The target is Leukemia-associated protein 7 from Otophysi.

Target sequence: MGRCFLSHQIDALNILHELQTHKKTRSCDGDGAGQSGVAPVRRCESRRLKTIAERARESCVTRLIDILTRLISVEEDLIKCASQHERSLLRRKDSMDLKNICLRMALGEDASCSDRDLRELRDCLQLIVRNLLASVQDENSLPSTMTRHKLREISNSFPDI

Starting nanobody, numbered sequentially along the chain: QVQLQESGGGLVQPGGSLRLSCAASGFTSRRDISSWVRQAPGEGREWVSSINSSGSETYYADSVKGRFTIARDNVKNTLYLLMDSLKSDDTAVYYCARLNLYRMIASWGQGTQVTVSS

Backbone model:
Amino acid sequence: MGRCFLSHQIDALNILHELQTHKKTRSCDGDGAGQSGVAPVRRCESRRLKTIAERARESCVTRLIDILTRLISVEEDLIKCASQHERSLLRRKDSMDLKNICLRMALGEDASCSDRDLRELRDCLQLIVRNLLASVQDENSLPSTMTRHKLREISNSFPDI
Amino acid sequence: QVQLQESGGGLVQPGGSLRLSCAASGFTSRRDISSWVRQAPGEGREWVSSINSSGSETYYADSVKGRFTIARDNVKNTLYLLMDSLKSDDTAVYYCARLNLYRMIASWGQGTQVTVSS
């Protein structure tokens, strides 16, 4: 299994799930545990309606999580078929940039996503997909027609932000 | 449970340096990401830097790249932030945080004040 080659993408996915699950409850937490890592951020008693912008950003996070999930699946398939040399086609800088963006979103201002953060995340994922598409078009026997099709579907699914 | 305590803050002139420490006690996971986050008065939290559990990967906000260095000592279970070339914009309370990527739980310290003024 090529988990060590995808550690940044997997960490990014886990960070985004944390952001999606807890981002609204952190702004309301006046009762905090004050200690221990076993207590999750408490959800406040929310009667506040989310703004249209907040709902749009949540929908965007959900779509980008889906995209990253599908991308990881495609990358796992590529690694299973790849020689040692071909595994080096996974670009470490892009995956580190992805994780960097996700850390900023999860730990920064509002513990939430701004439109700028979402655009940066989308652009980073688009670059990764674009680079993978270019690499599978080089004359090699690794990628199936189905793998290339999946990457093109992912490329066409990115949200406008 | 992880308990975090920051230290090393203080008053420094622009261009100066400080080293922050964050001592951790209690349970730790090999999948933790350790981070520094800062908050200036009246502003939201700003992520500053992160380091993975082994110390092999470091991450920085654009506002601090080239000036700040994150490090960890896994024997002492201590996280560091070396801050060089400090500017007035760096004035904030600095918190350490530990994010457990397996359980997706963040633990936060109490904070240490850094003030950069001429």
């Amino acid at each position: 299994m090529g988990r060590c080659f995808l550690s940044h993408q997997i960490d990014a996915l886990n960070i985004l799930h944390e952001l999606q699950t807890h981002k609204k409850t952190r702004s309301c937490d006046g009762d905090g545990a004050g200690q221990s890592g076993v207590a999750p951020v408490r959800r406040c008693e929310s009667r506040r309606l989310k703004t249209i912008a907040e709902r749009a950003r949540e929908s965007c996070v959900t779509r980008l999580i889906d995209i990253l999930t599908r991308l990881i699946s495609v990358e796992e398939d590529l690694i299973k078929c790849a020689s040692q040399h071909e595994r080096s086609l996974l670009r470490r800088k892009d995956s580190m940039d992805l994780k960097n963006i996700c850390l900023r979103m999860a730990l920064g201002e509002d513990a939430s996503c701004s439109d700028r953060d979402l655009r940066e995340l989308r652009d980073c994922l688009q670059l990764i997909v674009r680079n993978l598409l270019a690499s599978v078009q080089d004359e090699n026997s690794l990628p199936s027609t189905m793998t290339r099709h999946k990457l093109r579907e992912i490329s066409n699914s990115f949200p406008d932000i | 449970q992880v308990q975090l305590q920051e230290s090393g803050g203080g008053l420094v002139q622009p261009g100066g340096s400080l080293r922050l420490s964050c001592a951790a006690s209690g349970f730790t996971s090999r999948r933790d990401i350790s981070s520094w986050v800062r908050q200036a008065p009246g502003e939201g939290r700003e992520w500053v830097s992160s380091i993975n559990s082994s110390g092999s990967e470091t991450y920085y906000a654009d506002s601090v790249k080239g000036r700040f260095t994150i490090a960890r000592d896994n024997v002492k279970n201590t996280l560091y932030l070396l801050m060089d070339s400090l500017k007035s914009d760096d004035t904030a309370v600095y918190y350490c945080a530990r994010l457990n990527l397996y359980r997706m739980i963040a633990s936060w310290g109490q904070g240490t004040q850094v003030t950069v003024s001429s």

All structures and effects on binding described here are computed predictions, not measurements.

Is the binder swap E57I, in CDR2, favourable or unfavourable for predicted binding?

Result: Strongly unfavourable. In the parent sequence, meaning the best design so far, E57 forms salt bridges with target R92 and K99, and both packs against and hydrogen bonds to target H8. Isoleucine offers neither charge nor a hydrogen-bonding side chain, which may be why the variant cannot be placed reliably on the target.

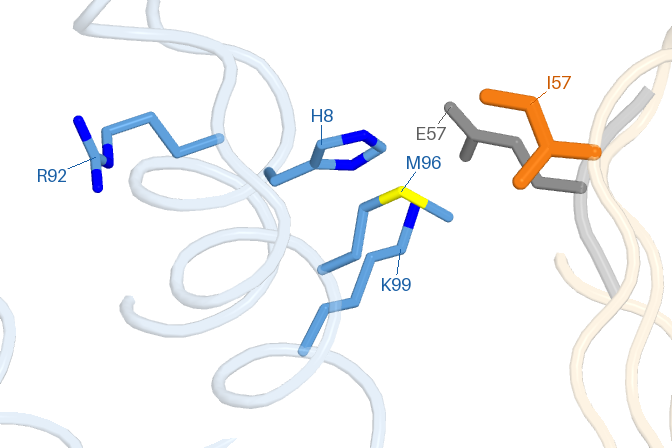
E57I beside target H8, R92, M96 and K99, with the old side chain in gray, the new one in orange and target residues in blue. The close-ups each come from a single predicted structure, whose polar contacts are dashed; the text goes by what most predictions agree on, which may be fewer bonds.

Would Y59W, in CDR2, make the binder better?

Result: Probably not; predicted binding is worse. Binder Y59 lies against M96, K99, N100 and L103 on a target helix. Tryptophan is still aromatic but may be too bulky here, although its own contacts are uncertain.

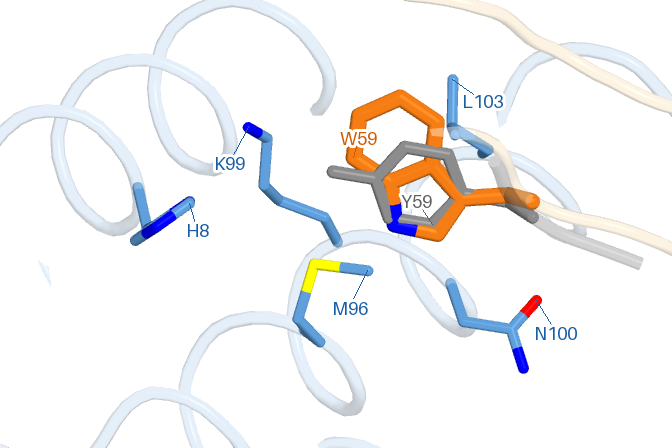
Y59W with target H8, M96, K99, N100 and L103.

Is Y59E a swap I'd regret ordering?

Result: Probably; binding is predicted to get far worse. Glutamate replaces the ring that covers target M96 and L103 with a smaller, charged group, and no dependable pose emerges. The nearby positive charge of target K99 apparently cannot compensate.

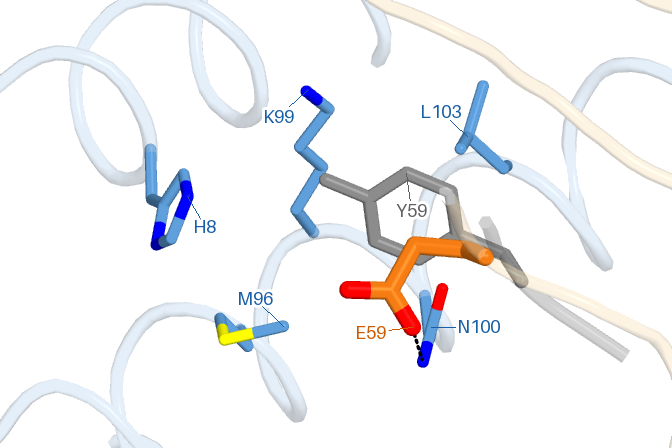
Y59E with target H8, M96, K99, N100 and L103.

Are S50D and E57D in CDR2, together with I105F in CDR3, favourable or unfavourable?

Result: Very unfavourable for modelled binding, with the pose left uncertain. Binder S50 grazes target L103 and L107, a greasy setting for a charge, while an aspartate at 57 may be too short to keep glutamate's salt bridges. Binder I105 has no consistent contact to lose. No single swap can be blamed.

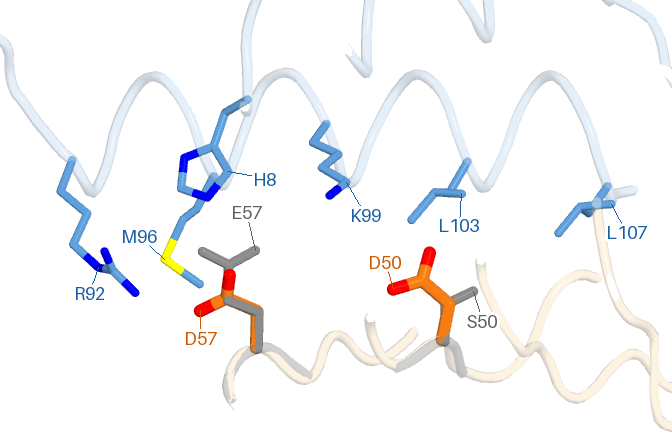
E57D and S50D laid onto the parent's pose, with target H8, R92, K99, L103 and L107.

Would I33F in CDR1, combined with E57D and Y59T, improve the binder?

Result: Probably not; it is predicted to be far worse. Binder I33 and Y59 both rest on target L103, and the variant enlarges one and shrinks the other while shortening the acid at 57. It has no trustworthy pose, and any of these changes could be responsible.

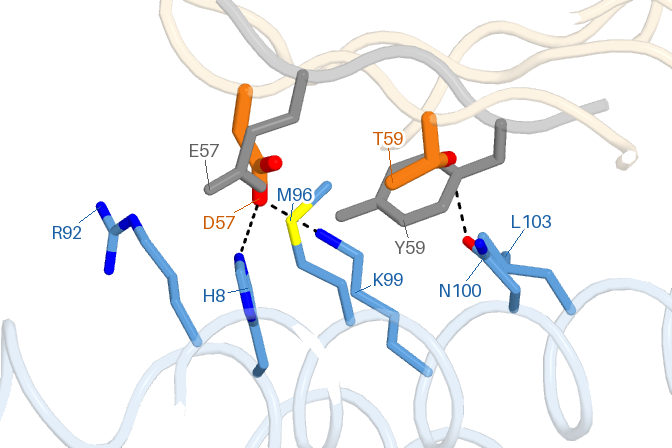
Y59T and E57D with target H8, R92, M96, K99, N100 and L103.

Would I regret ordering S50I with the CDR3 swap L99G?

Result: Probably; computed binding falls sharply. In the parent, S50 brushes target L103 and L107, and binder L99 brushes target I15. Isoleucine might crowd the first site and glycine might loosen CDR3, but the variant's placement is too uncertain to tell.

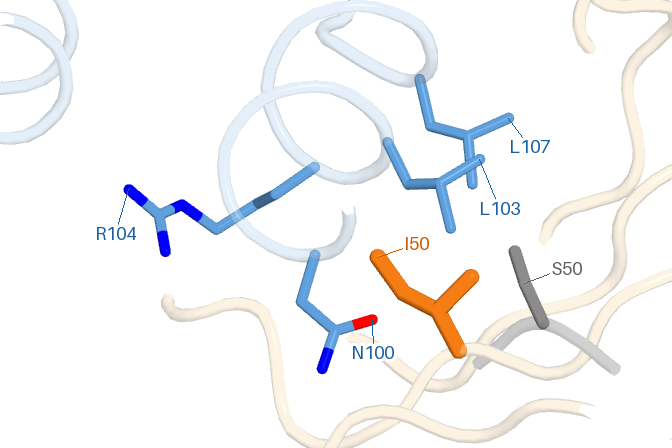
S50I with target N100, L103, R104 and L107.

Is the CDR3 pair L101F and M104Y favourable or unfavourable?

Result: Unfavourable for predicted binding. Binder L101 sits against target D11 and I15, and binder M104 against target N14, I15 and E18. The new contacts are unresolved, but rigid rings may fit this helix less well than the more adaptable aliphatic chains.

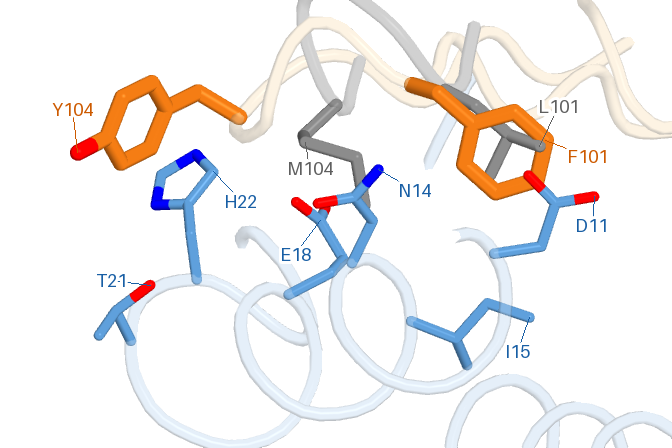
M104Y and L101F with target D11, N14, I15, E18, T21 and H22.

Would A106K, in the binder's CDR3, make it better?

Result: Probably, yes; predicted binding improves, and this variant becomes the parent sequence. The alanine makes no lasting contact, whereas the lysine just reaches the target's own A106 and the pose shifts. Longer reach may help, though so light a touch is only a partial explanation.

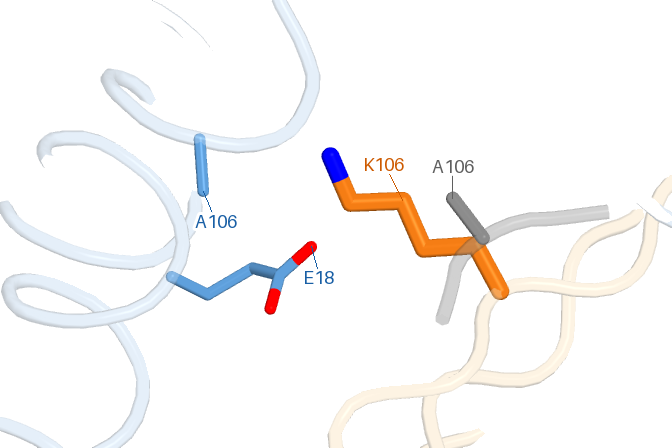
Binder A106K with target E18 and A106.

Is R31S in CDR1, along with E57S and I105L, an order I'd regret?

Result: Probably; binding is expected to be much weaker, and no clear pose is found. The serines cannot keep the salt bridges from binder R31 to target D11 or from binder E57 to target R92. Those losses are a plausible cause, though I105L is not tested separately.

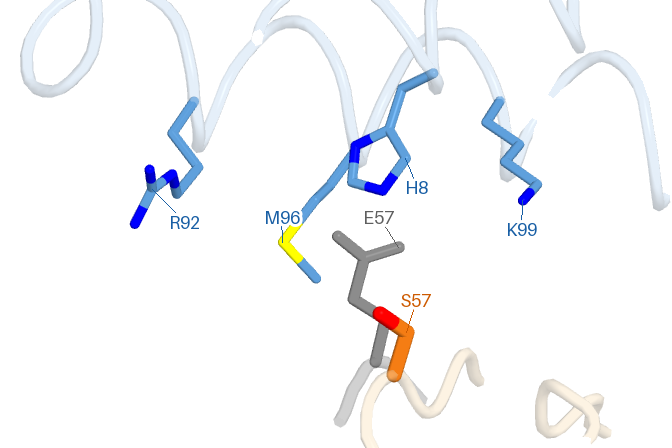
E57S with target H8, R92, M96 and K99.

Is S50A with the CDR3 swap S107R favourable or unfavourable?

Result: Strongly unfavourable in the prediction, with no reliable placement. Binder S50 only skims target L103 and L107, and binder S107 has no regular partner on the target. These contacts do not explain so large a loss.

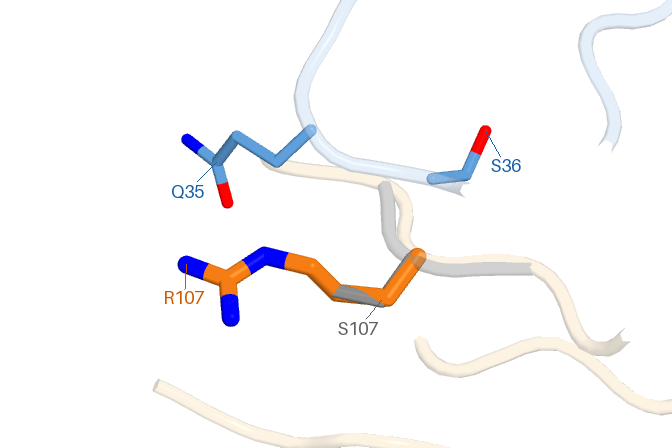
S107R laid onto the parent's pose, with target Q35 and S36.

Would S54D in CDR2, with Y102V and I105Y in CDR3, make a better binder?

Result: Probably, yes; modelled binding improves, and all three swaps join A106K in the parent sequence. Binder positions 54 and 102 lack stable target contacts before and after, while the new Y105 lightly meets target E18 and H22. Tyrosine may suit that polar patch, but the gain can only be credited to the set.

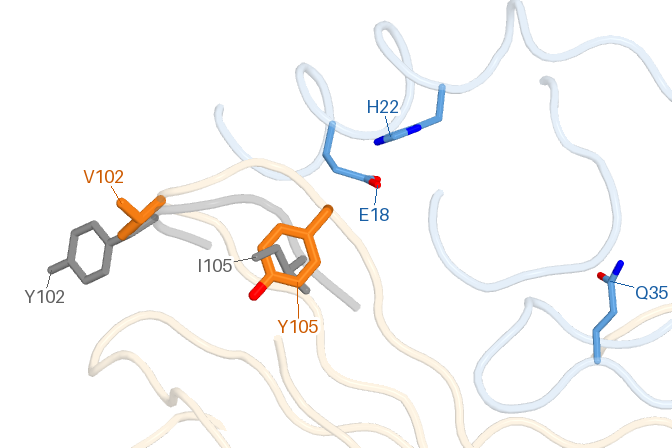
I105Y and Y102V with target E18, H22 and Q35.

Would I be sorry to order S50G, Y59F and L101H together?

Result: Probably; predicted binding is far worse and the pose is in doubt. In the parent, S50 now packs against target L103, Y59 still covers its helix patch, and L101 meets target D11, N14 and I15. Removing the serine side chain, dropping the tyrosine hydroxyl or making position 101 polar could each be costly.

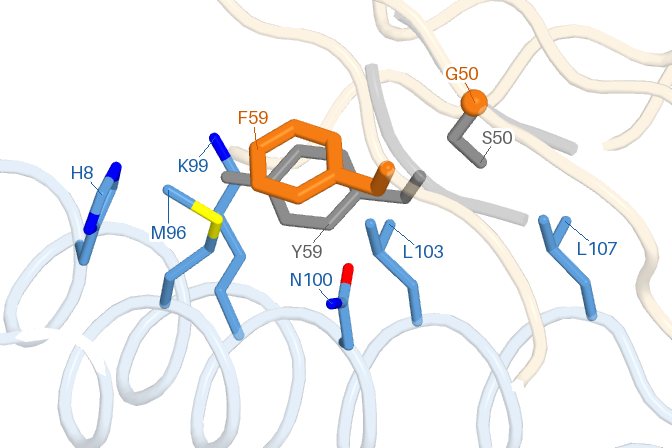
Y59F and S50G with target M96, K99, N100, L103 and L107.

Is S35D in CDR1, paired with N52P in CDR2, favourable or unfavourable?

Result: Very unfavourable for computed binding. Binder S35 makes glancing contact with target L107, and binder N52 has no steady partner. A charge beside leucine may be costly and proline may distort CDR2, though there is no convincing pose to confirm either idea.

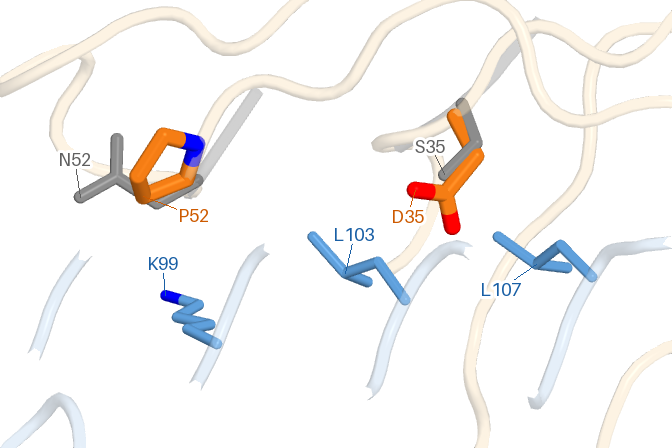
S35D and N52P laid onto the parent's pose, with target K99, L103 and L107.

Would L99F make the binder better?

Result: Probably not; it is predicted to bind far worse. Binder L99 now lies against target I15 and E18. Phenylalanine keeps both partners but the pose shifts, suggesting that the larger ring is accommodated at the expense of the overall fit.

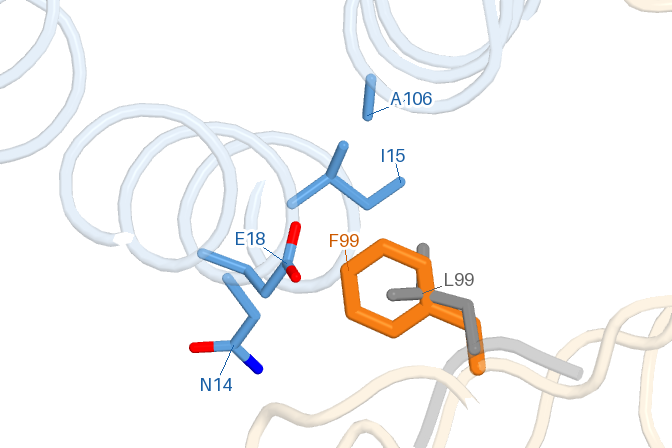
L99F with target N14, I15, E18 and A106.

Is E57I with Y105S something I'd regret ordering?

Result: Probably; expected binding drops steeply and the placement becomes unclear. The variant gives up the glutamate that engages target H8, R92 and K99, and the ring that grazes target E18 and H22. E57I alone is very damaging in the starting design, so it may well contribute here.

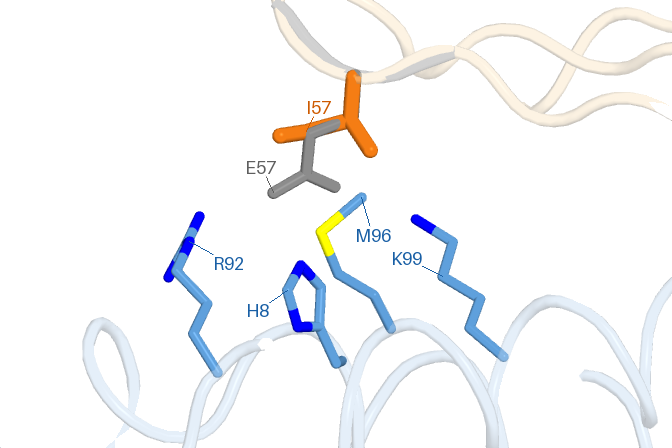
E57I laid onto the parent's pose, with target H8, R92, M96 and K99.

Is T28L in CDR1, with R103T in CDR3, favourable or unfavourable?

Result: Favourable for predicted binding, so both swaps enter the parent sequence. Neither position holds a consistent target contact before or after, so the contacts leave this gain unexplained.

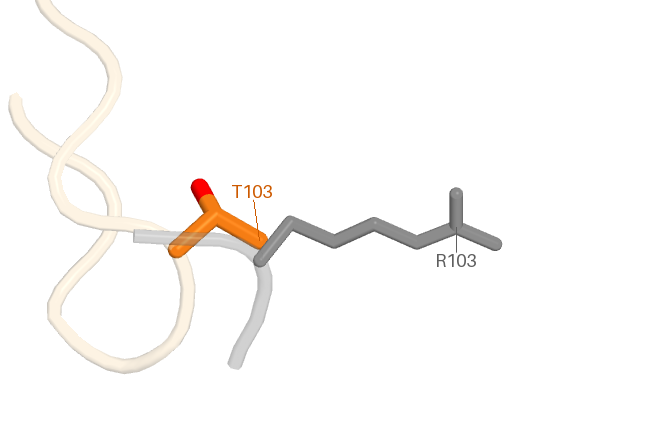
R103T, with no target residue close enough to be drawn.

The best design overall carries T28L, S54D, Y102V, R103T, I105Y and A106K. It is predicted to bind far better than the start, with a confidently modelled interface.

Final sequence: QVQLQESGGGLVQPGGSLRLSCAASGFLSRRDISSWVRQAPGEGREWVSSINSDGSETYYADSVKGRFTIARDNVKNTLYLLMDSLKSDDTAVYYCARLNLVTMYKSWGQGTQVTVSS

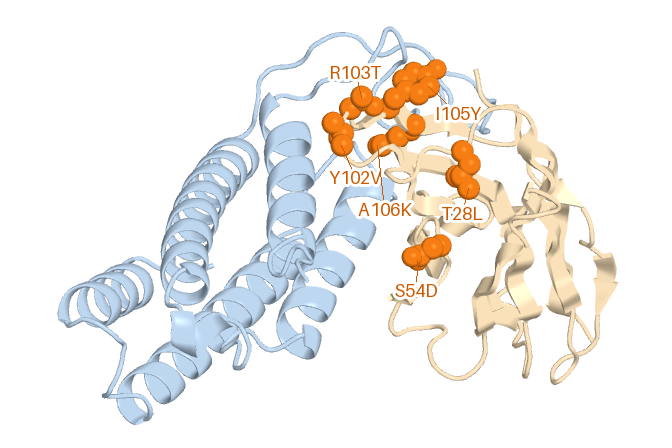
The whole final complex, with the target in pale blue, the binder in pale orange and side chains that differ from the start as orange spheres.

Against this target, the predictions favour matched charges alongside closely fitted packing. Binder position 57 is best served by glutamate, which in the final design pairs with target R92 and hydrogen bonds to target H8. Binder R31 supplies a positive charge for target D11. Tyrosine at 59, preferred to both tryptophan and glutamate, joins binder I33 and framework W47 in covering the target helix from M96 to L107. Aliphatic side chains at binder 99, 101 and 104 suit the helical surface around target I15.

Backbone hydrogen bonds add to this core. The main chains of binder R45, Y60 and L101 engage target E109, N14 and N100 respectively, and the favoured lysine at binder 106 reaches the backbone of target A106.

The predictions argue against removing the acid at 57, replacing Y59 or putting a bulky ring at 99. Aromatics at 101 and 104, acids near target L103 and L107, and replacements for binder S50 also look risky, though they are tested only in combinations. Every gain comes from positions with no steady target contact beforehand, yet other variants that change such positions fare badly. The favoured approach is to preserve the core and test changes around it.